# Designing a minibinder against a META domain-containing protein

The target was a META domain-containing protein from Aquimarina.

Target sequence: MKYSFSITFLALLLLINCNSTSSAKQDKTLTPNQSEPDGTYLVTKLYGEDVSEHKLTIVFDSEKKTISGFSGCNTYSCGYTIEKENISFGLPMYSKMYCAKTDQLEKDFFKALSETQLKNTNKSLLKLSNNTTEAIVAKKEQ

Starting binder: GEEELRKIFLELKEENEKKYEERKKKYPKYFDEEMFLRLFIFFLKHNPGYTPKEAFEFLLKNFQPLGENQ

Predicted complex (target, then binder):
Amino acid sequence: MKYSFSITFLALLLLINCNSTSSAKQDKTLTPNQSEPDGTYLVTKLYGEDVSEHKLTIVFDSEKKTISGFSGCNTYSCGYTIEKENISFGLPMYSKMYCAKTDQLEKDFFKALSETQLKNTNKSLLKLSNNTTEAIVAKKEQ
Amino acid sequence: GEEELRKIFLELKEENEKKYEERKKKYPKYFDEEMFLRLFIFFLKHNPGYTPKEAFEFLLKNFQPLGENQ
């Protein structure tokens, strides 16, 4: 039977997941809220540097799957796709102004968005990263 | 506040409807009304020297994808 292999492989994967001591691990372990981000976040770290004074924002609209905000000189928006912790931002649109003092900051911010593959959120924090770099840390605005 | 800015935005959009629809035709993903309203509000917040009319017209003319020269 050609299709028996597929069913067996699926069952094996399920058994491995079930055998990882699932009966006790939910009683004491609290995970951060990994729900889809929504609302306003203020960026505090960009590539490890404190950038709080620059007032960078990321405003999520989870219904339309867009972010928008202030990128250091410009206002910007872009779409995103999301599945669990996997997130990918599209090409930003922005207001096309030039600010010599924050030009590099803005380039770094858009680069960080473009490189993002993963999100990790809880009630107070948003972290955007790829496999090697956590480029953006942001605090949820109350 | 924001509700007043929404009212002003909608008036400016109506006054510029032809150009707005032209930009939306060129960039349909990015000229959603609610998205553009949010950008208008953020722009005014961070550019206090602009009047709402100046801000709307500037964004309508200049808001574009990063790396437009591609």
């Amino acid at each position: 039977m050609k299709y028996s292999f597929s069913i067996t492989f699926l069952a094996l994967l399920l058994l491995i997941n079930c055998n990882s001591t699932s009966s006790a691990k939910q009683d004491k372990t609290l995970t951060p809220n990994q729900s889809e981000p929504d609302g306003t976040y203020l960026v505090t770290k960009l590539y490890g540097e404190d950038v709080s004074e620059h007032k960078l924002t990321i405003v999520f609209d989870s219904e339309k799957k867009t972010i928008s905000g202030f990128s250091g000189c410009n206002t910007y928006s872009c779409g995103y796709t999301i599945e669990k912790e996997n997130i990918s931002f599209g090409l930003p649109m922005y207001s096309k102004m030039y600010c010599a003092k924050t030009d590099q900051l803005e380039k770094d911010f858009f680069k960080a968005l473009s490189e993002t593959q993963l999100k990790n959120t809880n009630k107070s924090l948003l972290k955007l990263s790829n496999n090697t770099t956590e480029a953006i840390v942001a605090k949820k605005e109350q | 506040g924001e509700e007043e800015l929404r009212k002003i935005f909608l008036e400016l959009k109506e006054e510029n409807e032809k150009k707005y629809e032209e930009r939306k035709k060129k960039y349909p993903k990015y000229f959603d009304e609610e998205m553009f309203l949010r950008l208008f509000i953020f722009f005014l917040k961070h550019n206090p020297g602009y009047t709402p009319k100046e801000a709307f017209e500037f964004l309508l003319k200049n808001f574009q994808p990063l790396g437009e020269n591609q």

Every structure and outcome here was computed, and none was measured in an experiment.

## The central strands and neighbouring loops

The first design was Y30M+L39T. Binder Tyr30 had rested on target Met93 and hydrogen-bonded to the Leu91 backbone, while binder Leu39 lay against target Tyr76 and Ser77. Predicted affinity rose sharply, making this the current lead. Met30 reached target Ser77, Cys78 and Met93, Thr39 met target Thr75, and binder Met35 gained target Lys64. A flexible methionine and a smaller helix residue may together have let the binder settle against the strands.

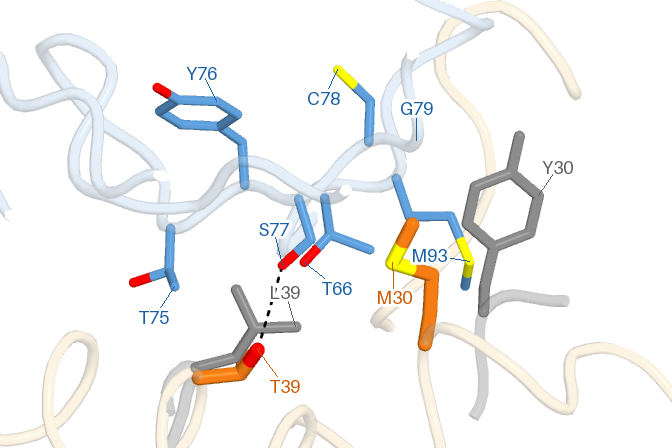
Y30M+L39T, with old side chains in gray, new ones in orange, and target residues including Thr75, Ser77, Cys78 and Met93 in blue. In every panel, a dashed line is a polar contact in that particular model; the text goes by what most predictions agree on, which may be fewer bonds.

K29E+M30I replaced that methionine and its neighbour Lys29, which touched target Thr66 and hydrogen-bonded to the Lys64 backbone. The pair was expected to hurt badly. Glu29 found no lasting partner, Ile30 kept only target Met93, and binder Met35 lost target Lys64. Glutamate cannot donate lysine's hydrogen bond, and isoleucine probably lacked methionine's reach.

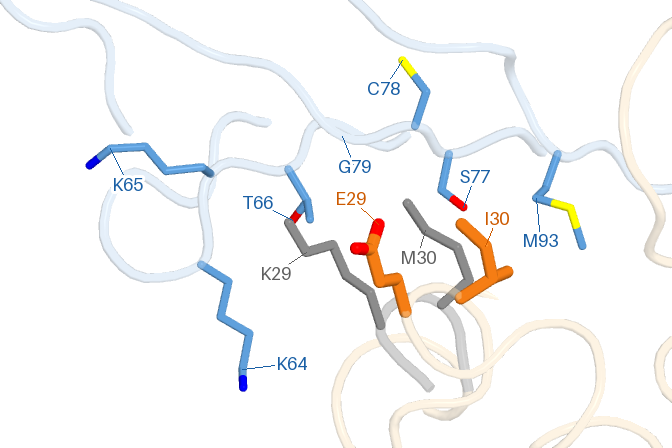
K29E+M30I near target Lys64, Thr66, Ser77, Cys78 and Met93.

In Q64L+N69P, the outgoing Gln64 had leaned on target Lys96 and paired backbones with Tyr94, while binder Asn69 had no stable contact. Predicted affinity rose, and both substitutions were carried forward. Leu64 preserved those interactions, and Pro69 only grazed target Lys96. The backbones of binder Pro65 and Glu68 now hydrogen-bonded to that lysine, and binder Leu66 gained target Leu91, suggesting a better-seated tail.

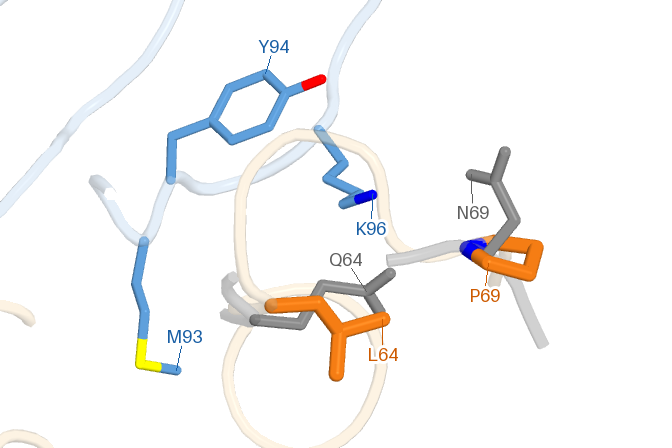
Q64L+N69P beside target Met93, Tyr94 and Lys96.

Next came F42T+P65F. Binder Phe42 covered target Val59, Gly69 and Thr75, and binder Pro65 touched target Met93 besides bonding to Lys96. Predicted affinity fell steeply, and the binder could not be placed reliably. Lost nonpolar surface or a looser tail could have been responsible.

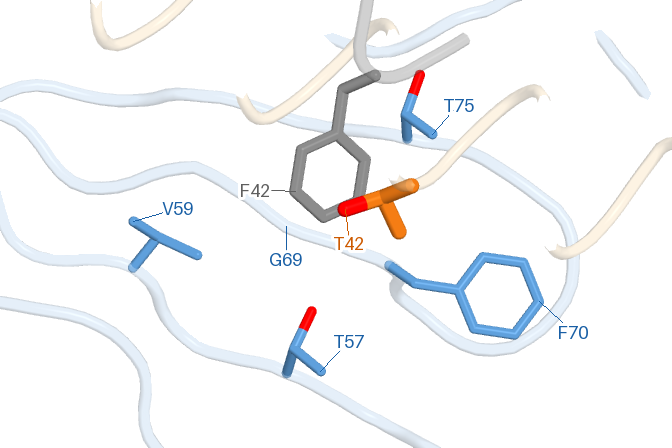
F42T near target Val59, Gly69 and Thr75.

F43L+L64F changed binder Phe43, which spanned target Thr75, Ser95 and Met97, and binder Leu64, which lay along target Tyr94 and Lys96. This was expected to hurt greatly. No trustworthy complex emerged, although leucine may have been too small to bridge the target's strand and loop as the ring had.

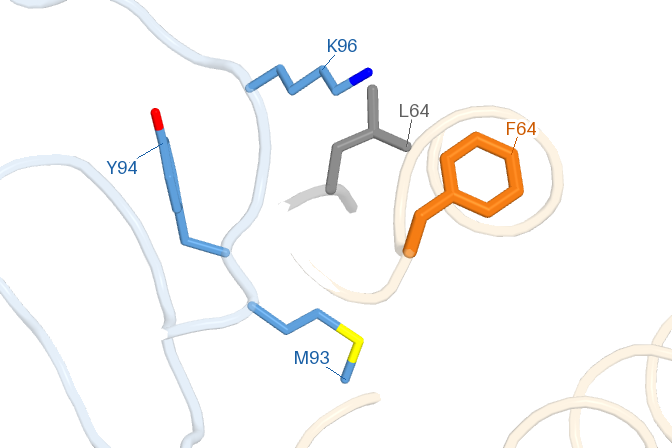
L64F beside target Met93, Tyr94 and Lys96.

R38M+L64M replaced binder Arg38, the salt-bridge partner of target Asp61, together with the leucine on target Lys96. A large fall in predicted affinity followed. Met38 had no persistent contact. Met64 kept the backbone pairing but left target Lys96, which also lost its bonds to binder Pro65 and Glu68. Both the missing charge and the disturbed tail plausibly contributed.

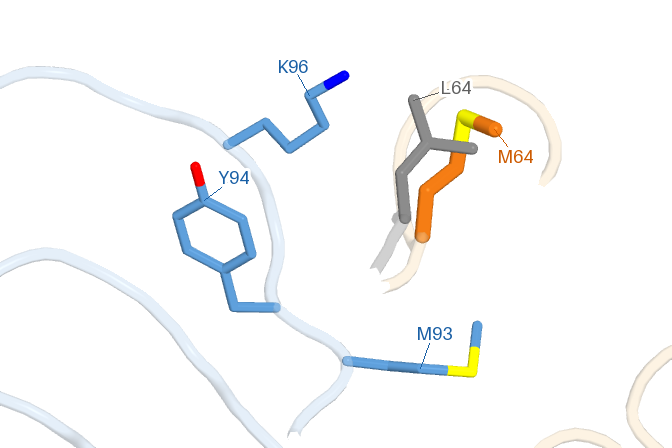
L64M with target Met93, Tyr94 and Lys96.

P65I+E68W altered the two binder residues whose backbones bonded to target Lys96, with Pro65 also touching target Met93. Predicted affinity fell sharply, leaving no dependable arrangement to inspect. Backbone bonds depend on local shape, which the proline may have helped to maintain.

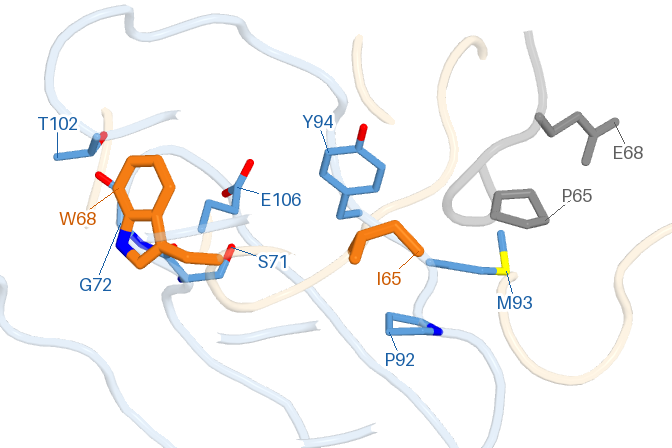
P65I+E68W laid onto the earlier design's pose, near target Pro92, Met93 and Tyr94.

With N47G+E68Q, the residues replaced were binder Asn47, which brushed target Met97, and binder Glu68, whose backbone held target Lys96. The combination was expected to hurt severely, and the binding geometry became uncertain. The old contacts did not readily explain so large an effect, though added flexibility or lost negative charge might have mattered.

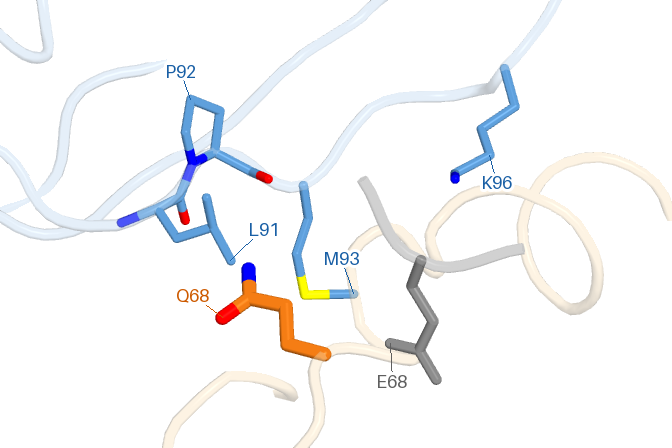
E68Q overlaid on the earlier design's pose, with target Leu91, Pro92, Met93 and Lys96.

## The binder's second helix and tail

F42I+T51S exchanged the binder's ring over target Val59, Gly69 and Thr75, along with binder Thr51, which had no regular partner. Predicted affinity rose, and this became the current lead. Ile42 sat against target Ser68, Gly69 and Thr75, while Ser51 remained unengaged. A compact, branched hydrocarbon may have suited this strand surface, though neither substitution was tested alone.

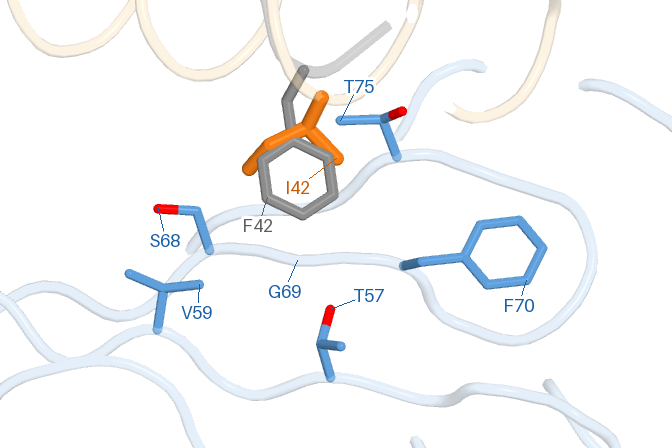
F42I near target Val59, Ser68, Gly69 and Thr75.

Then came H46N+L66P. Binder His46 touched target Phe70. Binder Leu66 nestled among target Leu91, Pro92, Tyr94 and Phe110, sharing a backbone hydrogen bond with Pro92. Predicted affinity fell a long way. Asn46 still reached target Phe70, but Pro66 retained only target Leu91 and Tyr94. Proline has no amide hydrogen to donate, which likely explained the missing bond and perhaps part of the decline.

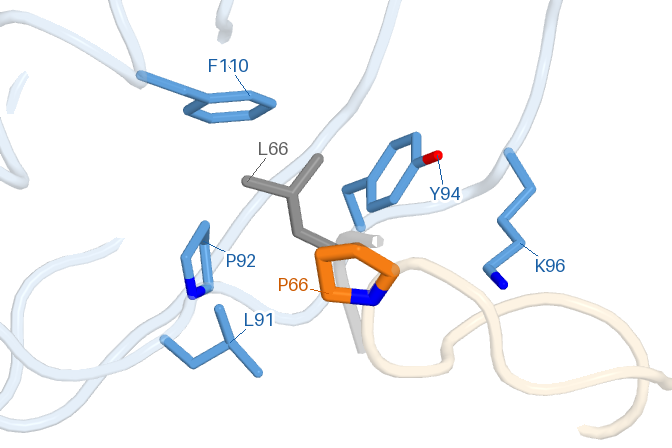
L66P among target Leu91, Pro92, Tyr94 and Phe110.

L66W+Q70S put tryptophan into that leucine's hydrophobic site and replaced binder Gln70, which skimmed target Lys96. Predicted affinity hardly moved, so the current lead stayed. Trp66 preserved leucine's interactions and added target Lys107, while Ser70 disengaged and binder Pro65 lost its bond to target Lys96. The site apparently had room for more bulk, with no net benefit in this pairing.

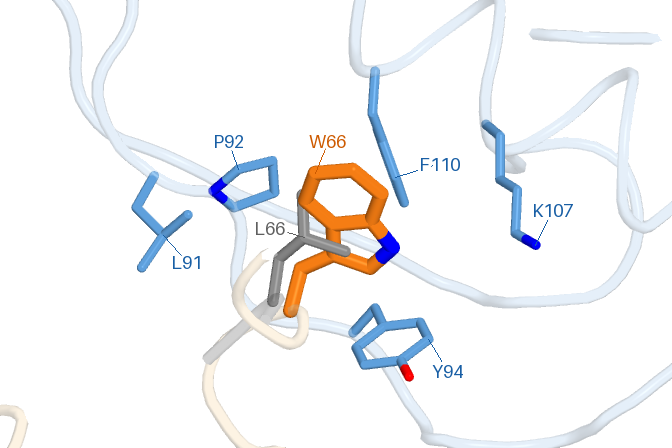
L66W among target Leu91, Pro92, Tyr94, Lys107 and Phe110.

## Around the target's Met93 to Met97 loop

F58W+F63L changed two binder rings: Phe58 on target Ser95 and Met97, and Phe63 on target Tyr76, Met93, Tyr94 and Ser95. Predicted affinity fell. Trp58 kept target Met97 and hydrogen-bonded to the Ser95 backbone, but Leu63 held only target Met93 and Tyr94. Binder Asp32 and Tyr50 gained packing, whereas binder Phe31, Met35 and Arg38 lost some. The additions probably failed to offset thinner coverage at position 63 and elsewhere.

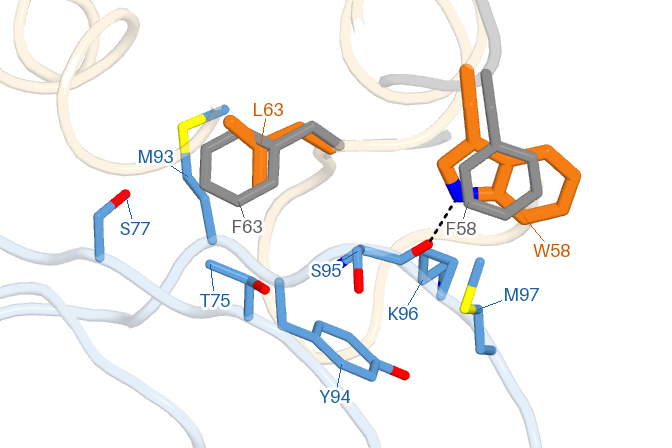
F58W+F63L beside target Met93, Tyr94, Ser95 and Met97.

I42L+L64E revisited binder Ile42, on target Ser68, Gly69 and Thr75, and binder Leu64, on target Tyr94 and Lys96. It was expected to hurt substantially. Both new residues kept the old partners, and Glu64 even formed a salt bridge with target Lys96. However, binder Lys29, Met30 and Arg38 lost packing against target Thr66, Cys78 and Asp61, respectively. The binder may have shifted at a cost that the new charge pair could not repay.

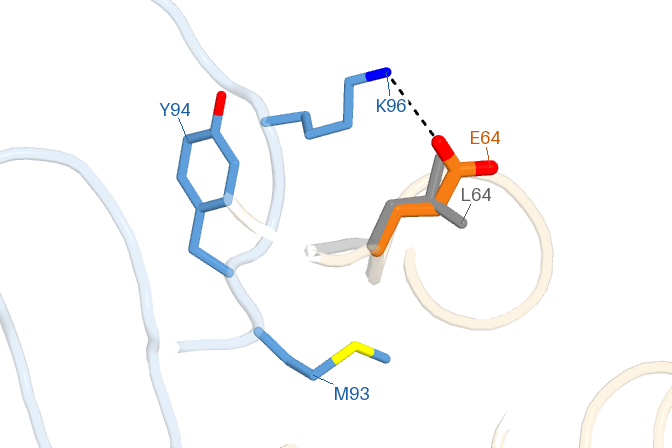
L64E alongside target Met93, Tyr94 and Lys96.

In F43L+H46M, binder Phe43 had bridged target Thr75, Ser95 and Met97, and binder His46 had met target Phe70. Predicted affinity fell heavily. Met46 retained its partner and binder Thr39 gained a backbone bond to target Thr75, but Leu43 touched only that target threonine. Both designs containing F43L had now fared poorly, suggesting that reaching the loop mattered.

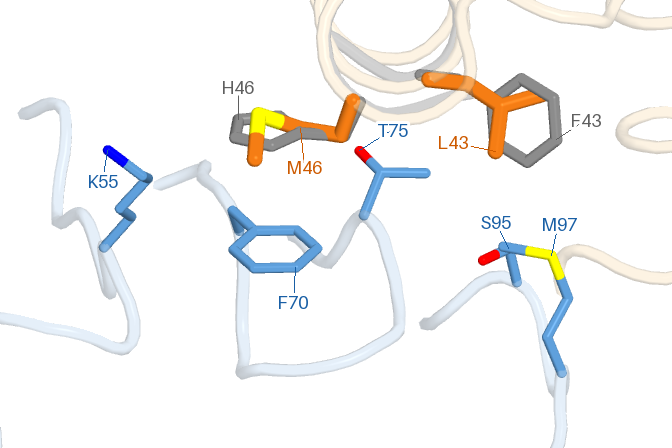
F43L+H46M near target Phe70, Thr75, Ser95 and Met97.

N62Q+F63Y lengthened binder Asn62, in glancing contact with target Tyr94 through Lys96, and added a hydroxyl to the ring on target Tyr76 and Met93 through Ser95. Predicted affinity was essentially unchanged, and neither substitution was kept. Gln62 stayed peripheral. Tyr63 preserved the packing and hydrogen-bonded to the target's Ser77 side chain and its Ser77 and Met93 backbones. Those bonds may merely have repaid the cost of taking polar groups out of water.

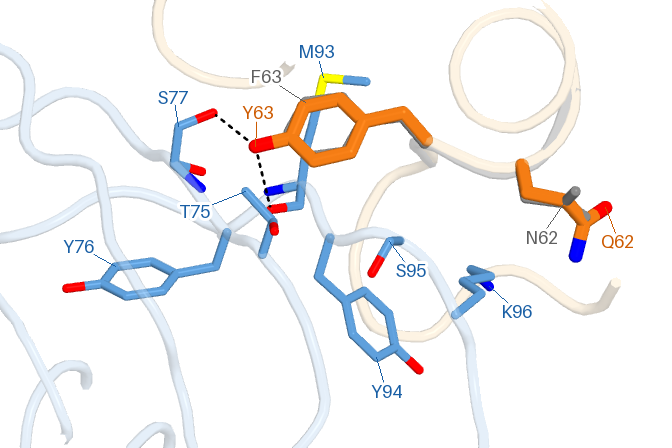
N62Q+F63Y with target Tyr76, Ser77, Met93, Tyr94 and Ser95.

M30T+F63V placed short, branched residues where binder Met30 had touched target Ser77, Cys78 and Met93, and where binder Phe63 had joined target Tyr76 to the loop. The fall in predicted affinity was large, with no credible placement of the binder. Shrinking two partners of target Met93 may have undermined the centre of the interface.

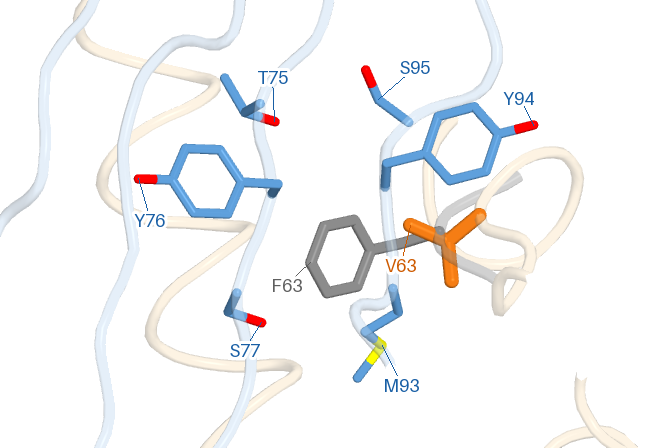
F63V near target Tyr76, Met93, Tyr94 and Ser95.

## The target's lysines and the binder's aromatic rings

D32E+L64N involved binder Asp32, salt-bridged to target Lys64, and binder Leu64, resting on target Lys96 and backbone-paired with Tyr94. Predicted affinity held about level, leaving the current lead in place. All these interactions survived. Binder position 64 therefore seemed not to require a hydrophobic side chain, a caution against crediting leucine alone for the earlier gain.

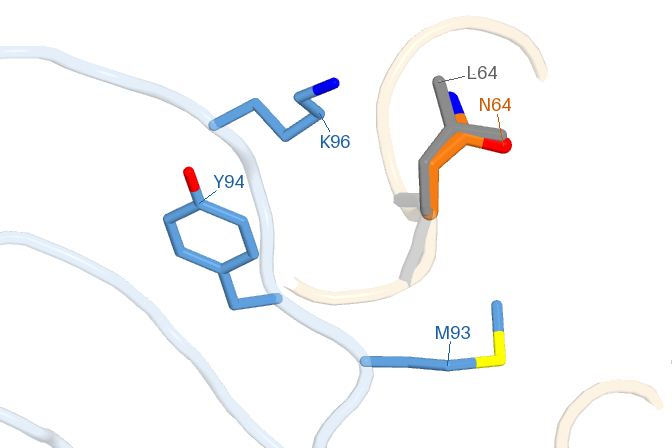
L64N beside target Met93, Tyr94 and Lys96.

E34I+F63I replaced binder Glu34, which just reached target Lys64, and the ring spanning target Tyr76 and Met93 through Ser95. These substitutions were expected to hurt badly. Ile34 settled against target Lys64, but Ile63 kept only target Met93. Binder Phe31 and Arg38 lost packing, and binder Pro65 lost its hydrogen bond. As with leucine and valine, an aliphatic residue at position 63 seemed unable to stand in for a ring.

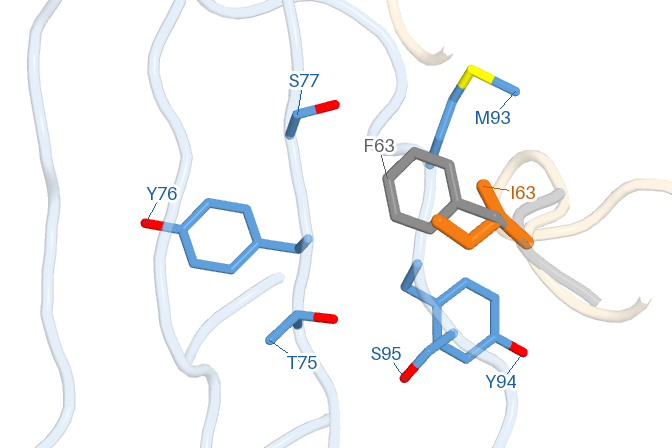
F63I with target Tyr76, Met93, Tyr94 and Ser95.

Y27F+F43N changed binder Tyr27, on target Met93, and binder Phe43, across target Thr75, Ser95 and Met97. Predicted affinity fell sharply. Phe27 kept its contact, whereas Asn43 offered only a hydrogen bond to target Thr75. Lost packing at position 43 was the likelier cause, consistent with the leucine designs.

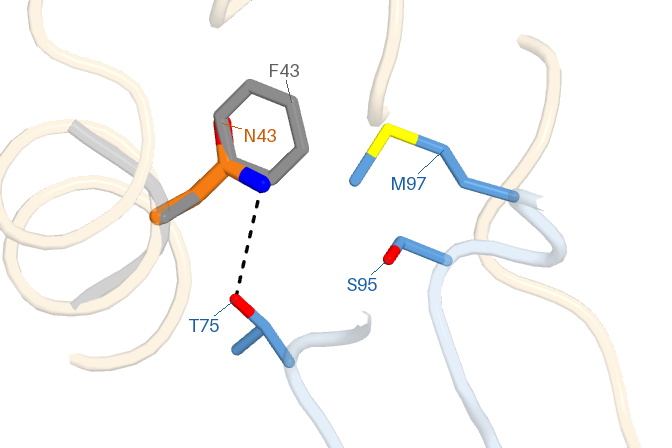
F43N near target Thr75, Ser95 and Met97.

## The whole interface

The best design overall carried Y30M+L39T+F42I+T51S+Q64L+N69P, and its predicted affinity was far above that of the starting binder.

Final sequence: GEEELRKIFLELKEENEKKYEERKKKYPKMFDEEMFLRTFIIFLKHNPGYSPKEAFEFLLKNFLPLGEPQ

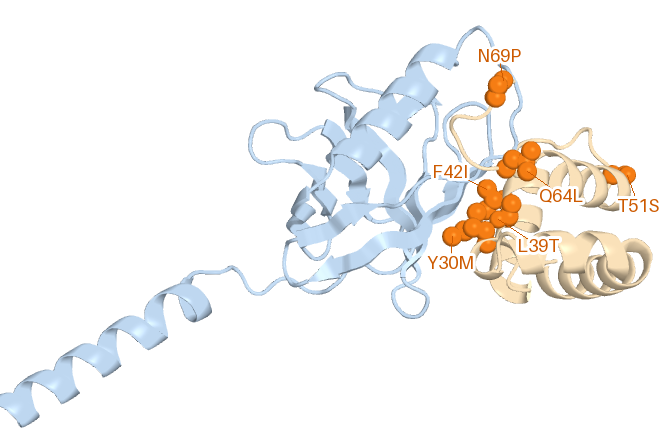
The final complex, with the target in pale blue, the binder in pale orange, and side chains that differ from the start as orange spheres.

So what did this target want? Substitutions always came in pairs, so individual preferences remained inferences. The predictions favored aromatic rings linking the target's strand to its loop: phenylalanine at binder position 43, and phenylalanine or tyrosine at 63. Around them, they favored a long, flexible Met30 reaching target Ser77, Cys78 and Met93, a small Thr39, and a compact, nonpolar Ile42. The best design also kept Arg38 opposite target Asp61 and an acidic residue at 32 opposite target Lys64.

In the binder's tail, the predictions favored backbone bonds to target Pro92, Tyr94 and Lys96, with Pro65 and Glu68 retained, leucine or asparagine at 64, and leucine or tryptophan at 66. They argued against smaller, nonaromatic residues at 43 or 63, short branched ones at 30, proline at 66, and giving up the positive charge at 29 or 38. Preserving broad packing and backbone pairing counted for more in the predictions than adding a side-chain hydrogen bond or salt bridge.